Mutating an antibody Fv against an Enterobacter cloacae tetratricopeptide repeat protein

The target, a tetratricopeptide repeat protein from Enterobacter cloacae (possibly a single domain of it): MRLLFFLFIISATSCVSQPTNIDLATETNADDLYTIANMYSSGFGAPKDIGTAFKLYEKAARLGNVDAQLAVGDFYYDGTEVQRSYSKARYWYEKSARGGNAISQSNLGYMYLNGEGVSVDNKPARFWFELAVKQGDPAAECFFGV

The starting Fv, with heavy and light chains each numbered sequentially: VH: EVQLQESGAELMKPGASVKISCKATGYTFTSYWIEWIKQRPGHSLEWIGEINPKNGETYYNEKVKGKVTFTADASSNTAYMQLSSLTSEDSAVYYCARWSPEEDYWGQGTTLTVSS VL: DIELTQSPATLSVTPGDSVSLSCRASQSVERRLHWYQQKSHESPRLLIKYADELASGIPSRFSGSGSGTDFTLSINSVETEDFGVYFCQQRFRLPRTFGGGTKLDIK

All structures and binding outcomes described here come from computational prediction, not from measurement.

1. The starting Fv is the template until a better mutant replaces it. What happens when light F92S puts a small polar residue in place of an aromatic ring in CDR-L3? Result: predicted binding is improved. Light F92 holds target Y77 only through a backbone hydrogen bond, and serine keeps that bond. The gain appears elsewhere, as light R32 now rests against target Y77. The ring makes no target contact of its own, so removing it plausibly costs little and gives the arginine room to settle. This mutant becomes the template.

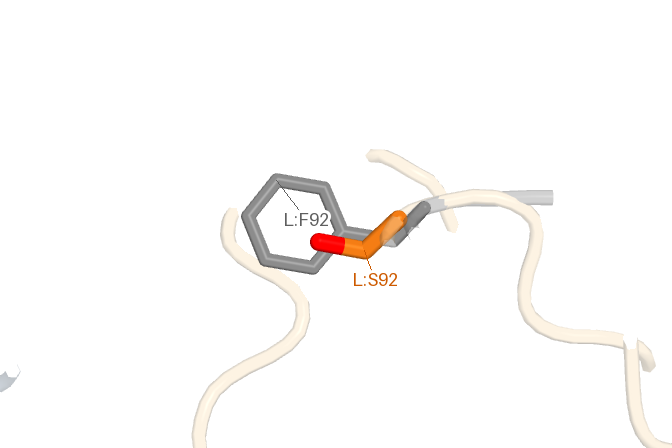
Light F92S, with the old side chain in gray and the new one in orange; target residues, blue in these close-ups, are too distant to be drawn here. Throughout, dashed lines are the polar contacts of just the one model drawn; the discussion ignores those that don't recur across predictions.

2. What is the effect of heavy P101L, which exchanges a proline in CDR-H3 for leucine? Result: the mutation is predicted to be strongly deleterious. Heavy P101 lies against target D78, G79 and T80, where a helix gives way to a loop, but leucine reaches only T80. Light R32 also loses its salt bridge to target D74 and its contact with target Y77. Heavy E102 is no longer close to the like charge of target E81, which evidently does not compensate. Proline is compact and restrains the backbone, and it probably holds CDR-H3 in a shape that fits this turn. The template keeps P101.

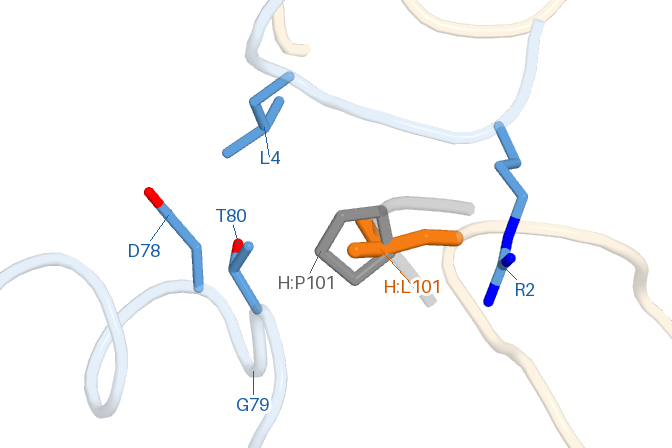
Heavy P101L, shown with target D78, G79 and T80.

3. How does the design respond to light R93E, a charge reversal in CDR-L3? Result: predicted binding is greatly reduced. In the template, light R93 lies along target Y110 and N114. The mutant cannot be placed on the target with confidence, so its contacts are unknown. A reasonable inference is that the long, positive arginine suits a surface with an aromatic ring and acidic neighbors such as target E116, whereas glutamate is shorter and may be repelled. The mutation is dropped.

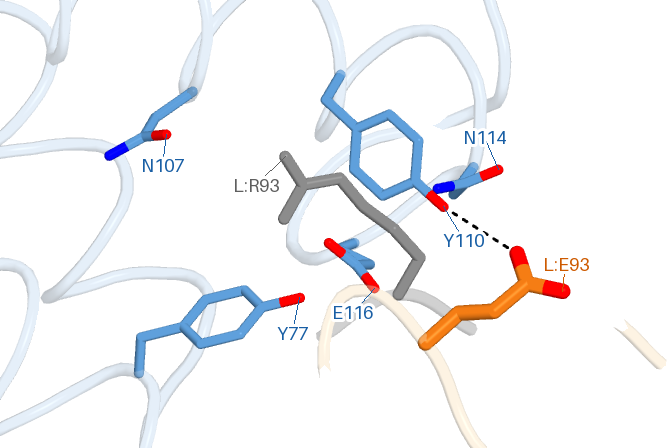
Light R93E, shown with target Y77, N107, Y110, N114 and E116.

4. What follows from light L94E, which replaces a hydrophobic CDR-L3 side chain with an acidic one? Result: a large reduction in binding is predicted. Light L94 sits against target Y86 and E116, and its backbone hydrogen bonds to E116. Glutamate retains all of this and adds a hydrogen bond to target Y86, but the Fv shifts on the target. The likely cost is a carboxylate pressed against that of target E116, which would outweigh the new bond. The template stays as it is.

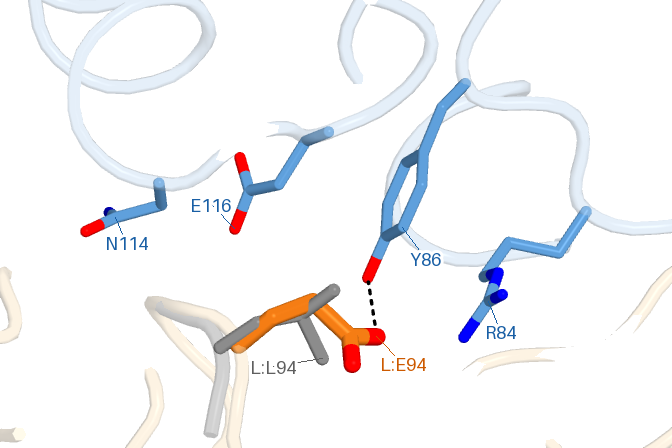
Light L94E, shown with target R84, Y86, N114 and E116.

5. How does light R32S fare, with a CDR-L1 arginine shortened to serine? Result: this mutation is predicted to be highly deleterious. Light R32 forms salt bridges with target D74 and D78 and leans on target Y77 between them. The aspartates are one helical turn apart, a convenient spacing for a single guanidinium group. No reliable binding arrangement emerges for the mutant, so the explanation rests on the template: serine has neither the charge nor the reach to take over this role. R32 is retained.

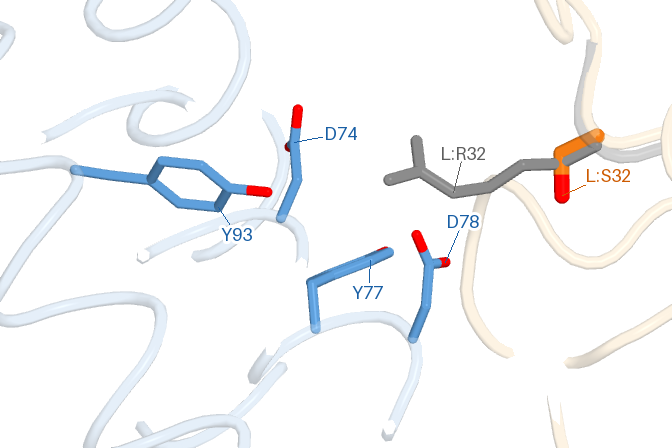
Light R32S, laid onto the template's pose and shown with target D74, Y77, D78 and Y93.

6. What does heavy E35M do, swapping an acid in CDR-H1 for a flexible nonpolar residue? Result: predicted binding is essentially unchanged. Heavy E35 has no consistent target contact in this template, and methionine only grazes target R84. Little is lost or gained, perhaps because heavy E50 already supplies a countercharge for that arginine. The mutation is not carried forward.

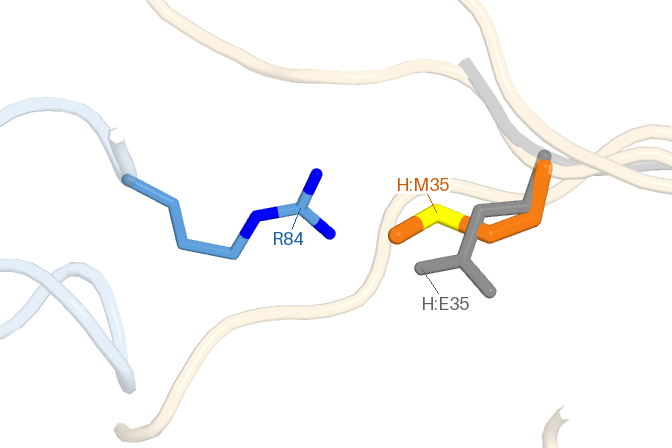
Heavy E35M, shown with target R84.

7. What comes of heavy T30N, an exchange of small polar residues in CDR-H1? Result: the mutation is predicted to be neutral. Threonine and asparagine each hydrogen bond to target Q83 through the backbone. Since that bond needs no particular side chain, a conservative swap presumably makes little difference. The template keeps T30.

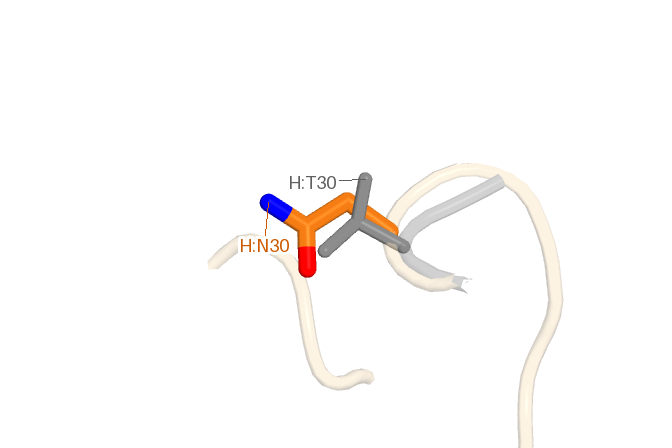
Heavy T30N, with no target residue near enough to be drawn.

8. How does the design take heavy S31H, which places an imidazole ring at the next CDR-H1 position? Result: predicted binding stays about the same. Heavy S31 also meets target Q83 through a backbone hydrogen bond, and histidine preserves it without adding a contact. There seems to be room for a larger side chain, but this mostly uncharged ring finds no partner. The mutant is set aside.

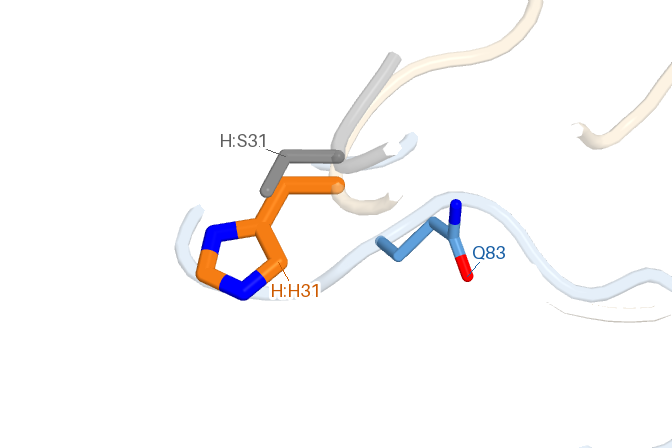
Heavy S31H, shown with target Q83.

9. What is the outcome of light R93F, which puts an aromatic ring where the CDR-L3 arginine is? Result: predicted binding is reduced. Phenylalanine covers target Y110 and N114, just as arginine does. However, the heavy S31 backbone bond to target Q83, the light R32 salt bridge to target D74 and the light L94 contact with target Y86 all disappear. Covering the same residues is apparently not enough. Taken with the larger loss for light R93E, this suggests a preference for positive charge, and perhaps for arginine's flexibility and hydrogen bond donors. R93 remains in the template.

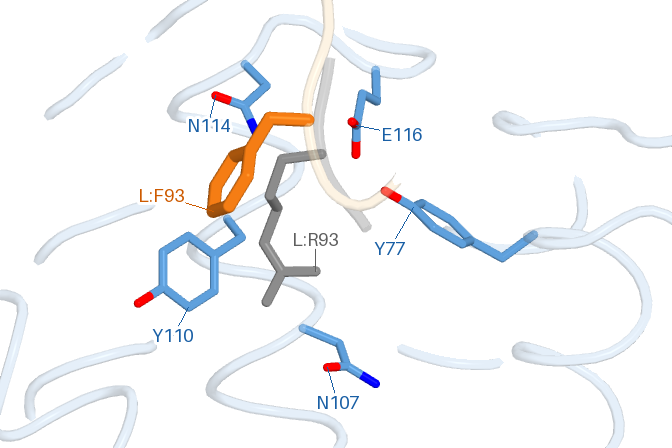
Light R93F, shown with target Y77, N107, Y110, N114 and E116.

10. What happens with heavy S31K, which brings a long, positive side chain into CDR-H1? Result: the mutation is predicted to be beneficial. Lysine makes the same backbone hydrogen bond to target Q83 as serine. Farther away, heavy E50 gains a hydrogen bond to target Y86, and light Q27 comes to rest on target Y110. The lysine's own contacts do not explain the improvement. Its charge may complement this largely acidic site from a distance, which would fit the neutral outcome for histidine. This mutant, carrying light F92S and heavy S31K, is the new template.

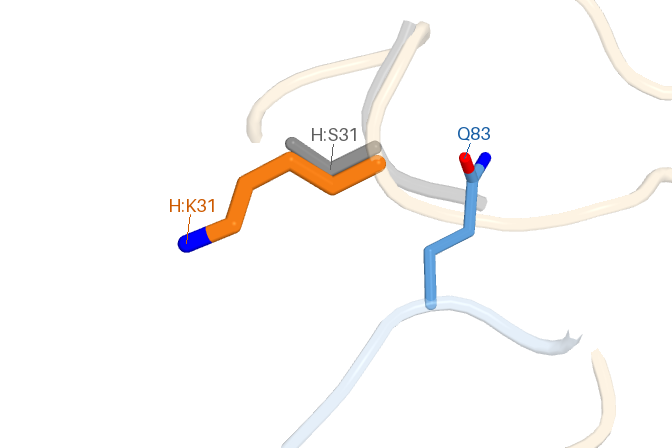
Heavy S31K, shown with target Q83.

11. What is the effect of light L94H, which trades the CDR-L3 leucine for a polar ring? Result: predicted binding is improved. Histidine keeps leucine's contacts with target Y86 and E116, including the backbone bond to E116. It adds a side-chain hydrogen bond to target Y86 and a backbone one to target N114. Around it, the heavy W99 backbone now bonds to target R84, light R93 hydrogen bonds to target Y110, and light Q27 trades its packing against target Y110 for target C142. Glutamate also bonds to Y86 from this position, so histidine's likely advantage is doing so without a negative charge beside target E116. The mutation joins the template.

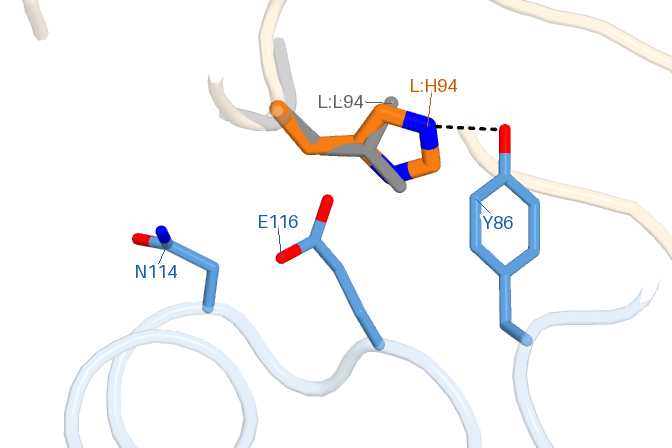
Light L94H, shown with target Y86, N114 and E116.

12. How does light R96N fare, replacing a CDR-L3 arginine with a shorter, neutral amide? Result: predicted binding is sharply reduced. Light R96 hydrogen bonds to target Y77 and Y86 and lies against Y77, although it is close to the like charge of target R84. Asparagine makes no lasting target contact. Also lost are a salt bridge that heavy E35 makes with target R84 in this template, the packing of heavy E50 against target Y86, and the heavy W99 backbone bond to target R84. Linking the tyrosines seems to be worth more than the repulsion costs, possibly because the heavy chain glutamates temper it. R96 stays.

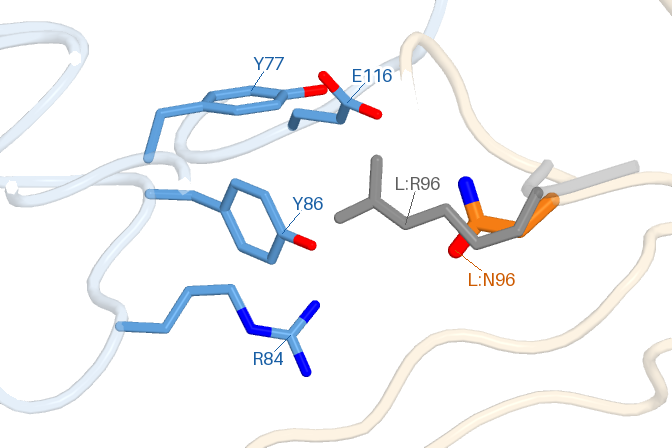
Light R96N, shown with target Y77, R84, Y86 and E116.

13. What follows from light H94W, which enlarges the ring at this CDR-L3 position? Result: the mutation is predicted to be deleterious. Tryptophan still lies against target Y86 and E116, keeps the backbone bonds to target N114 and E116, and also touches target G115. It lacks histidine's hydrogen bond to target Y86, and light R93 loses its hydrogen bond to target Y110. Extra surface does not appear to repay those bonds. Of the residues tried here, only histidine combines a bond to Y86 with freedom from negative charge, and the template keeps it.

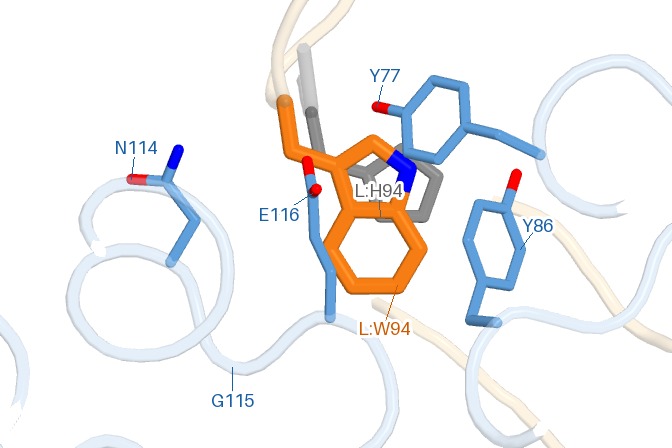
Light H94W, shown with target Y77, Y86, N114, G115 and E116.

14. How does the design respond to light Y50D, which turns a CDR-L2 tyrosine into a small acid? Result: predicted binding is reduced. Light Y50 only brushes target D78, and aspartate has no stable target contact. The heavy W99 backbone bond to target R84 and the light Q27 contact with target C142 are lost as well. So faint a direct contact hardly accounts for the result. The new charge may repel target D78, or the tyrosine may support the neighboring loops. The mutation is not kept.

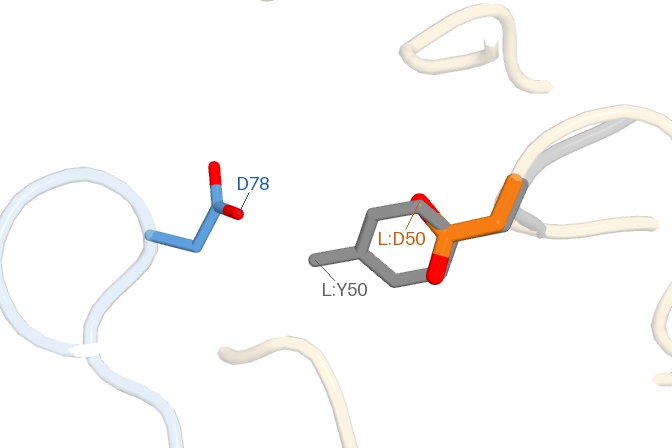
Light Y50D, shown with target D78.

The best design overall is mutant 11, which combines light F92S, heavy S31K and light L94H. Its predicted binding is greatly improved over the starting Fv, and its interface is modelled with confidence.

Its sequence: VH: EVQLQESGAELMKPGASVKISCKATGYTFTKYWIEWIKQRPGHSLEWIGEINPKNGETYYNEKVKGKVTFTADASSNTAYMQLSSLTSEDSAVYYCARWSPEEDYWGQGTTLTVSS VL: DIELTQSPATLSVTPGDSVSLSCRASQSVERRLHWYQQKSHESPRLLIKYADELASGIPSRFSGSGSGTDFTLSINSVETEDFGVYFCQQRSRHPRTFGGGTKLDIK

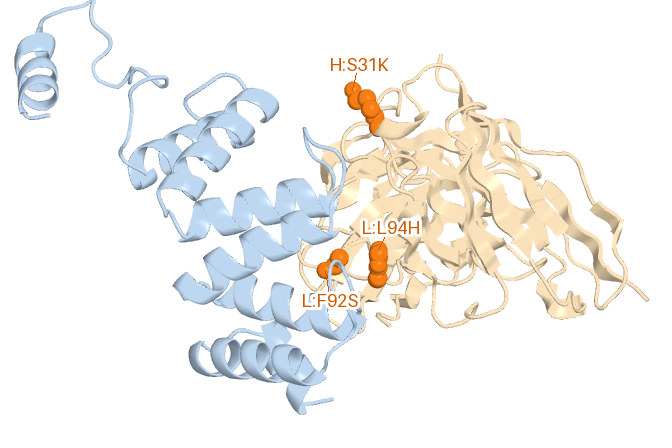
The whole final complex, with the target in pale blue, the binder in pale orange and the side chains that differ from the start as orange spheres.

Against this target, the predictions favor a light chain that presents arginines to the helical acids and tyrosines. Light R32 pairs with target D74 and D78, light R93 lies on target Y110, and light R96 links target Y77 and Y86. Light 94 does best with histidine, a modest ring that hydrogen bonds to target Y86 while sitting beside target E116. Light 92 binds through its backbone and is better as a small serine than as phenylalanine, while light 50 prefers tyrosine to aspartate.

On the heavy chain, the predictions favor proline at 101, against target D78 to T80, and lysine at 31, though the latter has no clear contact to explain it. Heavy 30 bonds to target Q83 through its backbone and accepts threonine or asparagine. In the final model, heavy W33, E35 and E50 gather around target R84, heavy N52 bonds to target Q83, and heavy Y59 rests on target Y86. Of these only E35 is tested, with a neutral outcome in a template that lacks its salt bridge.

The changes the predictions argue against are acids at light 50, 93 or 94, short neutral residues at light 32 or 96, leucine at heavy 101, and large aromatic rings at light 93 or 94 that offer surface in place of a charge or a well-placed hydrogen bond.